Researcher: The target is a type III secretion system (T3SS) SseB-like protein from Actinomycetes.

Target sequence: MTSAARPDLSSVMTMIDPSWEPSEDGELPPLEAVVGGWFVDRHGDVERFEPNPAYQPSRPGSPTDPVDAAVGLVVHGKLDAGELVAVMRHAVFAVAVDENRDAVVAPAPDGVPSLLVATAPAHQQRVDVAGWIGLTFDHLAAILPAEDVDVLLNPGAPASVRVDAGALKQAR

Starting minibinder: SAQFRVARENGYKVIRLTFEQLEELFEDFLEEVQRIFEELGLDFEALREFLEELFDEFIEALEERAERARR

Modelled complex:
């Protein structure tokens, strides 16, 4: 007897690079086209996205993860800040730190002091800092300084956006 | 589901795969990389171990969530 929950527990929802198309019905993508996956529980709630280390983006600028994809939509006016934060709630981030492991605060392109945050390792290499620490969304929102310091996602990337600290704290 | 919608709006497909299918994809991937290394006369063993470790970490992260959901 198969339990009602078992098929959901034996599978993942996967995000597949847009350049891949099946040549036949039911053809599976190659591993390098799989961006990563989510486990979805029996209530439809989405678990944290796990990036696939073998993923090879099909073209320069292809999103590295769902938050990077959402930033791209925001930049093109297709997604608002609340929707971006909703996507961020289920992700892990890297925050830039200095030699003392304190979070780096730097001006965003519009001058607003911001933490420098990468959504995937590929975005860390554009930023000249001593190191990075990994944080969940809740930890990121908790470490924001009491003073008005925002979050700059993927500094220097083609898709980069500053997210208001108040929006992050309210979404906790 | 917001993540699924965002992915689809960017042109990504969102497809359900089993753990067995993911492992099959990894085996196919290893076979292809091995073929390339053999064509170049290069030893594949060290790279295979590295790739297996990376993939095991990916699968383990997904399995931890599945185990929690079973409770």
């Amino acid at each position: 007897m198969t339990s009602a929950a078992r098929p959901d527990l034996s599978s993942v929802m996967t995000m597949i690079d847009p350049s891949w198309e099946p040549s036949e019905d039911g053809e599976l993508p190659p591993l390098e086209a799989v961006v990563g996956g989510w486990f979805v529980d029996r209530h439809g709630d989405v678990e944290r996205f796990e990036p696939n280390p073998a993923y090879q983006p099909s073209r320069p600028g292809s999103p590295t993860d769902p938050v990077d994809a959402a930033v791209g939509l925001v930049v093109h006016g297709k997604l608002d800040a609340g929707e971006l934060v909703a996507v961020m709630r289920h992700a892990v981030f890297a925050v830039a730190v200095d030699e003392n492991r304190d979070a780096v605060v730097a001006p965003a392109p519009d001058g607003v002091p911001s933490l420098l945050v990468a959504t995937a390792p590929a975005h860390q290499q554009r930023v000249d800092v001593a190191g990075w620490i990994g944080l969940t969304f809740d930890h990121l929102a908790a470490i924001l300084p009491a003073e008005d310091v925002d979050v700059l996602l993927n500094p220097g990337a083609p898709a980069s956006v500053r997210v208001d600290a108040g929006a992050l704290k309210q979404a906790r | 589901s917001a993540q699924f919608r965002v992915a689809r709006e960017n042109g990504y497909k969102v497809i359900r795969l089993t753990f067995e299918q993911l492992e099959e994809l990894f085996e196919d991937f290893l076979e292809e990389v091995q073929r390339i290394f053999e064509e170049l006369g290069l030893d594949f063993e060290a790279l295979r171990e590295f790739l297996e470790e990376l993939f095991d970490e990916f699968i383990e992260a997904l399995e931890e969530r599945a185990e929690r959901a079973r409770r």

Modeller: All structures and binding outcomes here are predictions from computed models of the complex, not measurements.

Researcher: What does Y12F do to the binder?

Modeller: It ranks better and becomes the parent sequence. In this binder loop, Tyr12 lies against the target's Met15, Ile16, Asp17, Pro18, Val35 and Pro63. Phenylalanine keeps that packing but gives up a hydrogen bond to the Pro63 backbone, suggesting that this largely nonpolar patch has little need of the hydroxyl.

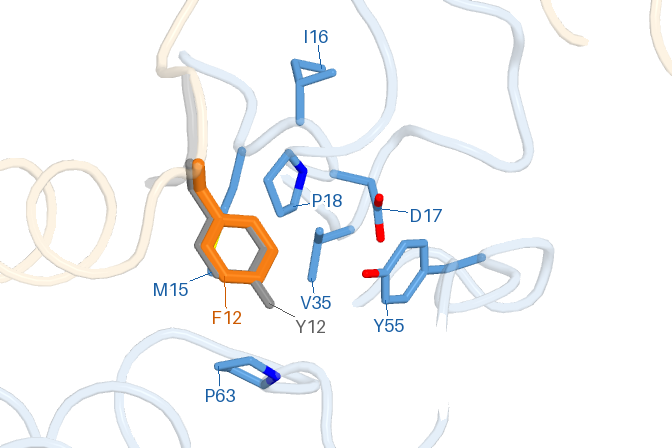
Y12F beside target Met15, Ile16, Pro18 and Pro63, with the old side chain gray, the new one orange and target residues blue. Throughout, dashed lines are the polar contacts of just the one model drawn; the text follows the consensus of the predictions, so the two can differ.

Researcher: What about R16K/R71Q?

Modeller: The ranking is essentially unchanged, so the parent sequence stays. On the binder's strand, Lys16 still touches the target's Ser11 and Met13 but lacks arginine's hydrogen bond to Ser11, which appears dispensable. At the binder's tail, position 71 makes no lasting contact either way.

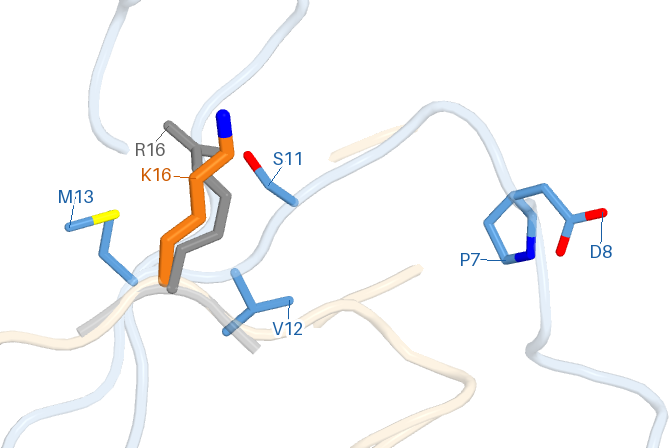
R16K near target Ser11, Val12 and Met13.

Researcher: How does L17Y/F58Y fare?

Modeller: It ranks about level and is not kept. The binder's Tyr17 retains its strand pairing with target Val12, reaches Leu28 and Pro29, and hydrogen-bonds to the Glu27 backbone. In the binder's third helix, however, Tyr58 loses phenylalanine's packing along target Glu50 to Pro53. Gain and loss may cancel.

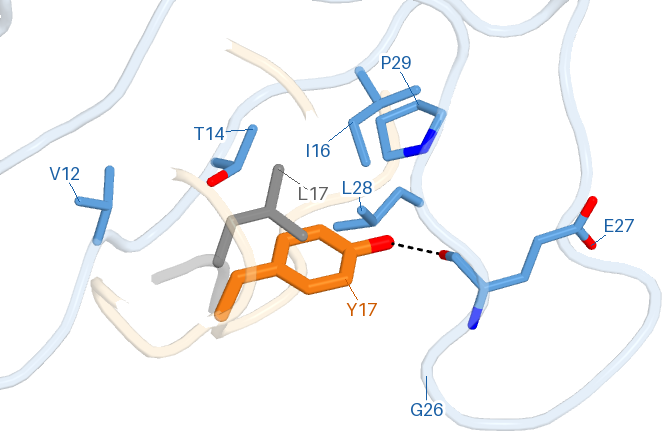
L17Y with target Val12, Thr14, Glu27, Leu28 and Pro29.

Researcher: And F12M/I15L?

Modeller: This design is predicted to improve binding greatly and becomes the parent sequence. The binder's Met12 holds on to target Met15, Ile16, Pro18 and Pro63 while releasing Asp17 and Val35. On the binder's strand, Leu15 preserves isoleucine's backbone bonds to target Thr14 and its packing against Ile16 and Pro29. More flexible nonpolar side chains may fit better, but the contacts hardly explain so large a gain, and neither change can be credited alone.

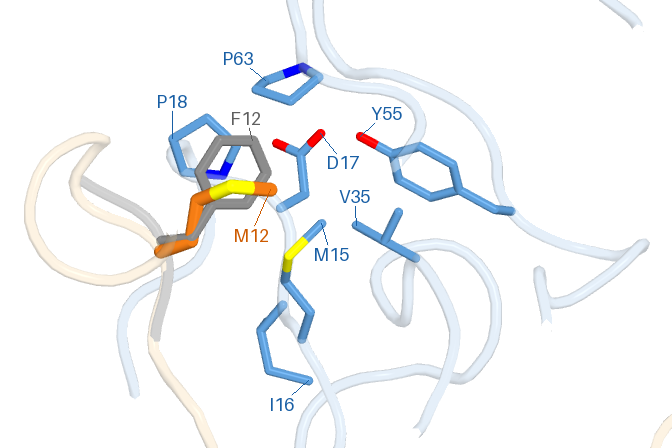
F12M among target Met15, Ile16, Pro18 and Pro63.

Researcher: What happens with V14S/R16Q?

Modeller: It ranks far worse and is dropped. Both binder strand positions still touch target Met13, but Gln16 loses the hydrogen bond to Ser11, and the binder's Lys13 slips off target Trp20 and Pro22. Lysine at 16 lacks that bond without evident cost, so I suspect Ser14, which is more polar than valine and less inclined to form a strand.

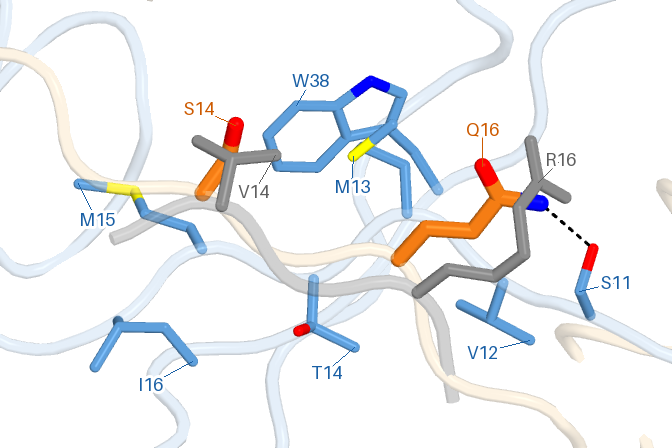
V14S/R16Q alongside target Ser11, Met13 and Trp38.

Researcher: Where does Q3I/F29Y land?

Modeller: It is predicted to stabilize the complex, and both changes join the parent sequence. In the binder's first helix, Ile3 packs against target Trp38 and Pro66, giving up glutamine's hydrogen bonds to Trp38 and the Val87 backbone. In the second helix, Tyr29 keeps target Leu31 and Ala54 and adds Glu32. A nonpolar side chain beside tryptophan and a hydroxyl near glutamate are both plausible contributors.

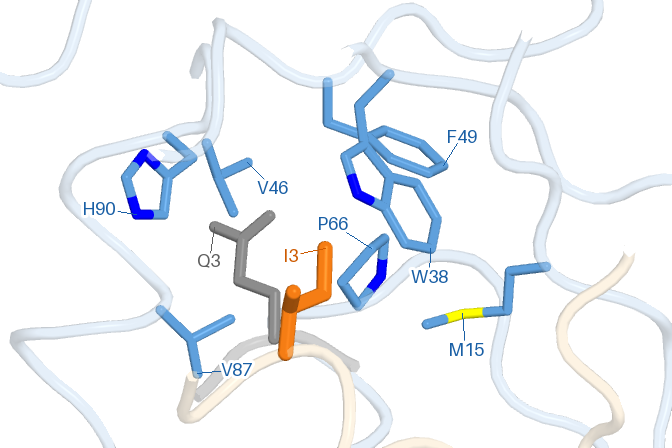
Q3I near target Trp38, Pro66 and Val87.

Researcher: What comes of R16P/L17I?

Modeller: The pair ranks better and is carried forward. The binder's Pro16 only grazes target Met13, where arginine packs. Its neighbor Ile17 keeps the backbone bond to target Val12 and the contact with Thr14, and extends to Leu28 and Pro29. That added nonpolar packing may help, or proline may stiffen the strand in a suitable shape.

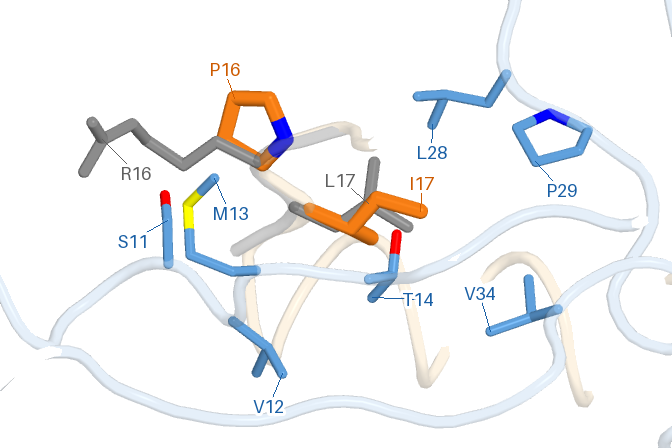
R16P/L17I with target Val12, Met13, Thr14, Leu28 and Pro29.

Researcher: Does R71K matter?

Modeller: Predicted binding holds steady, and the parent sequence stands. The binder's terminal Arg71 has a backbone hydrogen bond to target Arg42, whereas lysine scarcely meets that residue. The bond probably contributes little.

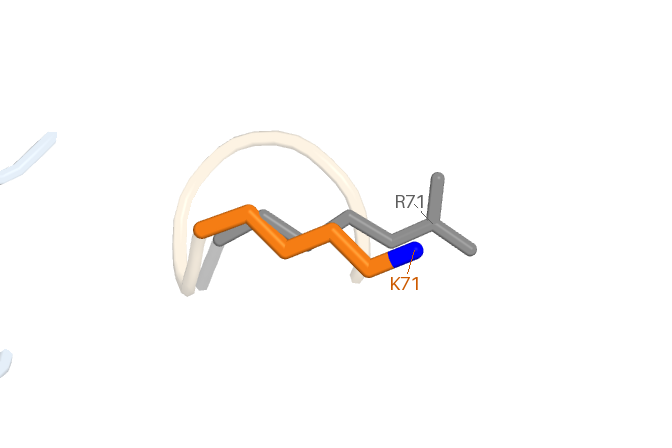
R71K, with no target residue near enough to be drawn.

Researcher: What about M12P?

Modeller: It is predicted to impair binding severely and is discarded. Of methionine's target partners, the binder's Pro12 keeps only Met15, losing Ile16, Pro18 and Pro63. The binder's Asn10 also loses its hydrogen bond to the backbone of target Ala69. Proline seems too short to cover the patch and may distort the loop.

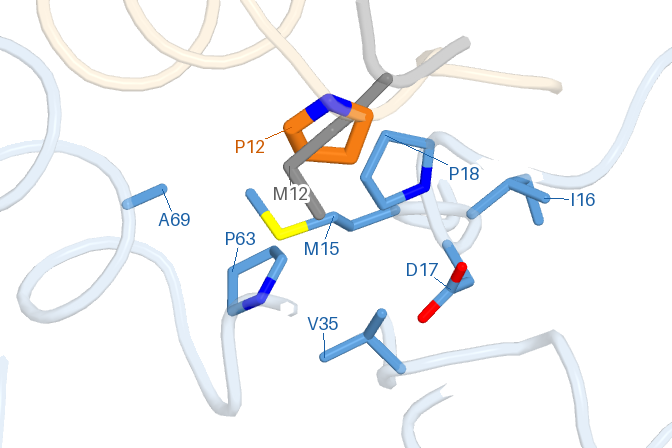
M12P with target Met15, Ile16, Pro18 and Pro63.

Researcher: And F55Y?

Modeller: The design ranks much the same, so it is not adopted. Phe55, in the binder's third helix, rests on target Leu31, while tyrosine finds no steady partner. Other binder residues also cover Leu31, which may make this contact expendable.

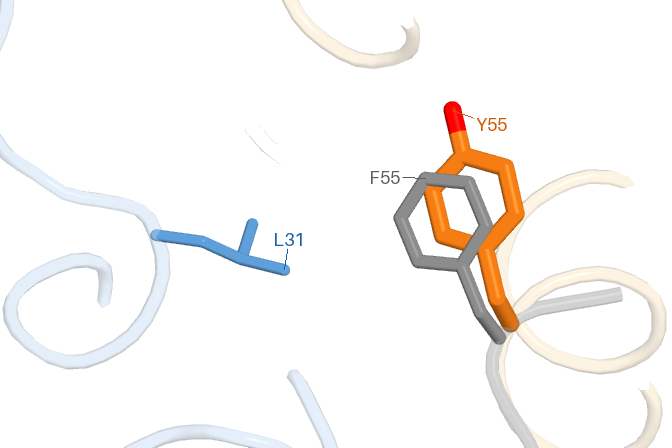
F55Y near target Leu31.

Researcher: How does F19K/Q21M do?

Modeller: It is predicted to destabilize the complex, and the parent sequence stays. Phe19, in the binder's second helix, packs against target Val12 and Phe39; lysine leaves both and merely brushes Leu9. The binder's Met21 touches target Leu28 just as glutamine does. Trading aromatic packing for a charge is the likelier cause, though it is not isolated.

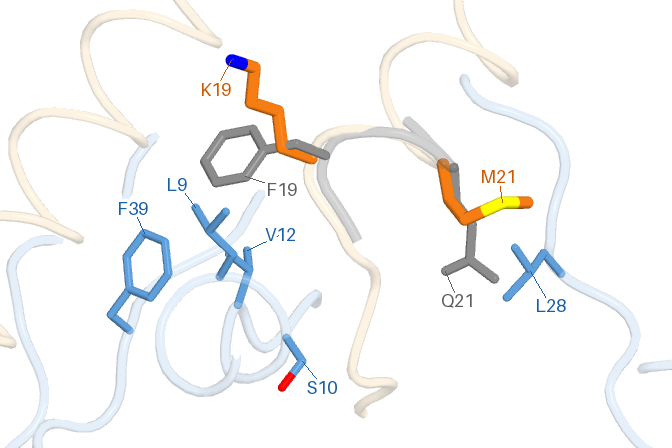
F19K/Q21M with target Leu9, Val12, Leu28 and Phe39.

Researcher: What does A2I bring?

Modeller: No real shift in ranking, so it is left out. In the binder's first helix, isoleucine packs against target Glu83, Ala86 and Val87, which alanine hardly reaches. Extra contact here apparently adds little.

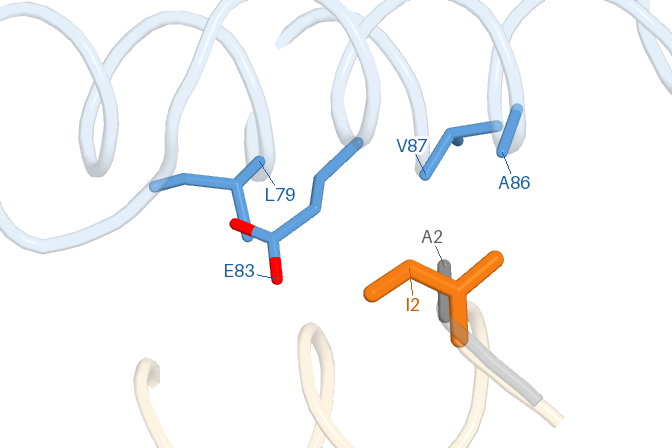
A2I beside target Glu83, Ala86 and Val87.

Researcher: And K13R/R65Q?

Modeller: Predicted stability is about the same, and neither change is kept. In the binder's loop, Arg13 reproduces lysine's backbone bond to target Ile16, its packing on Trp20 and Pro22, and its salt bridge to Glu21. In the third helix, Gln65 replaces salt bridges to target Glu47 and Glu50 with hydrogen bonds to Glu50 and the Arg48 backbone. Removing a positive charge near Arg48 may offset the lost bridges.

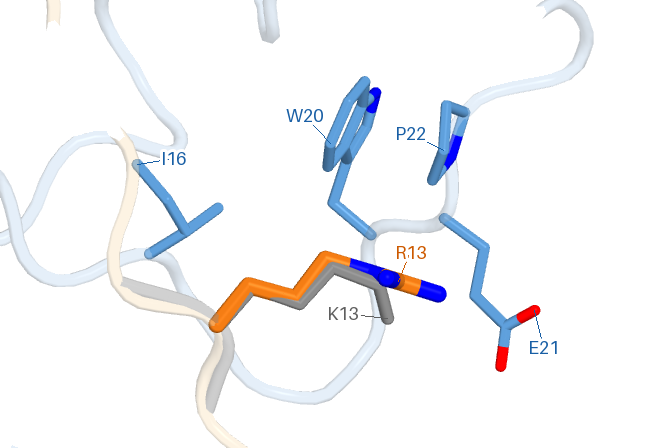
K13R with target Ile16, Trp20, Glu21 and Pro22.

Researcher: What is the outcome for I3V/L54F?

Modeller: It ranks much worse and is set aside. The binder's Val3 keeps target Trp38 but exchanges Pro66 for Val46, Val87 and His90, while the binder's Val14 loses Trp38. In the third helix, Phe54 touches target Pro53 as leucine does. The first helix may settle differently, but the contacts do not reveal which change is responsible.

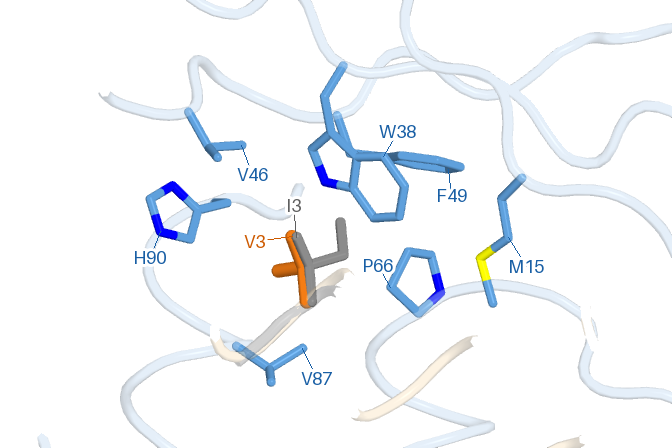
I3V among target Trp38, Val46, Pro66, Val87 and His90.

Researcher: What about I3M?

Modeller: This design ranks on a par with the parent sequence, which is retained. The binder's Met3 keeps target Trp38 and Pro66 and also reaches Val46 and Phe49. The site seems to accept a longer nonpolar side chain without rewarding it.

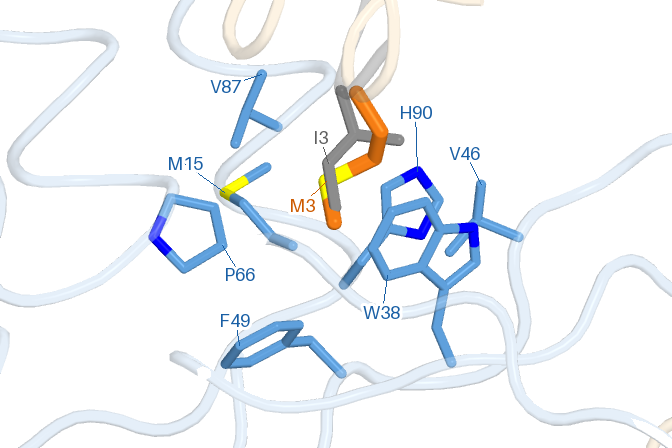
I3M among target Trp38, Val46, Phe49 and Pro66.

Researcher: How does L15D/F58M turn out?

Modeller: It is predicted to destabilize the complex sharply and is not kept. The binder's Asp15 maintains the backbone bonds to target Thr14 but loses leucine's packing against Ile16, Trp20 and Pro29. The binder's Met58 retains only Pro53 of the target stretch that phenylalanine covers. Since L17Y/F58Y loses that whole stretch and stays level, the charge on a nonpolar patch is the stronger suspect, though both could contribute.

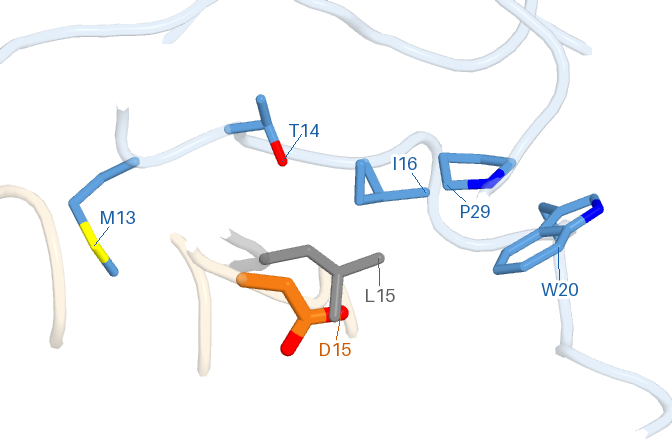
L15D with target Thr14, Ile16, Trp20 and Pro29.

Researcher: Which design is best overall?

Modeller: The parent sequence carrying Q3I/Y12M/I15L/R16P/L17I/F29Y. It ranks far better than the start, and its interface is predicted with confidence.

Final sequence: SAIFRVARENGMKVLPITFEQLEELFEDYLEEVQRIFEELGLDFEALREFLEELFDEFIEALEERAERARR

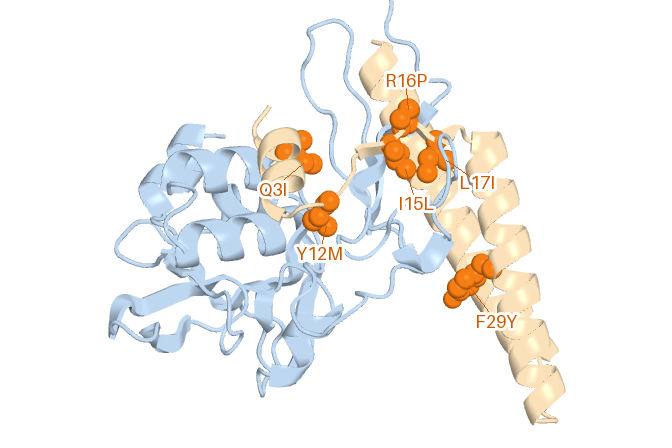
The final complex, with the target pale blue, the binder pale orange and side chains that differ from the start as orange spheres.

Researcher: What does this target want from a binder?

Modeller: The predictions favor a strand paired with the target's Val12 to Ile16, supported by nonpolar side chains. On the binder, that means methionine at 12 against target Pro18 and Pro63, valine at 14, leucine at 15 against Trp20 and Pro29, and isoleucine at 17 toward Leu28, with proline accepted at 16. Around the strand, they favor isoleucine or methionine at 3 against target Trp38 and Pro66, lysine or arginine at 13 beside Glu21, phenylalanine at 19 on Val12 and Phe39, and an aromatic residue at 29 over Leu31. Binder positions 2, 55, 65 and 71 appear tolerant of the changes tried.

The clearest thing to avoid is proline at 12. With less certainty, because the changes come in pairs, the predictions also disfavor serine at 14, charges at 15 or 19, and valine at 3 combined with phenylalanine at 54.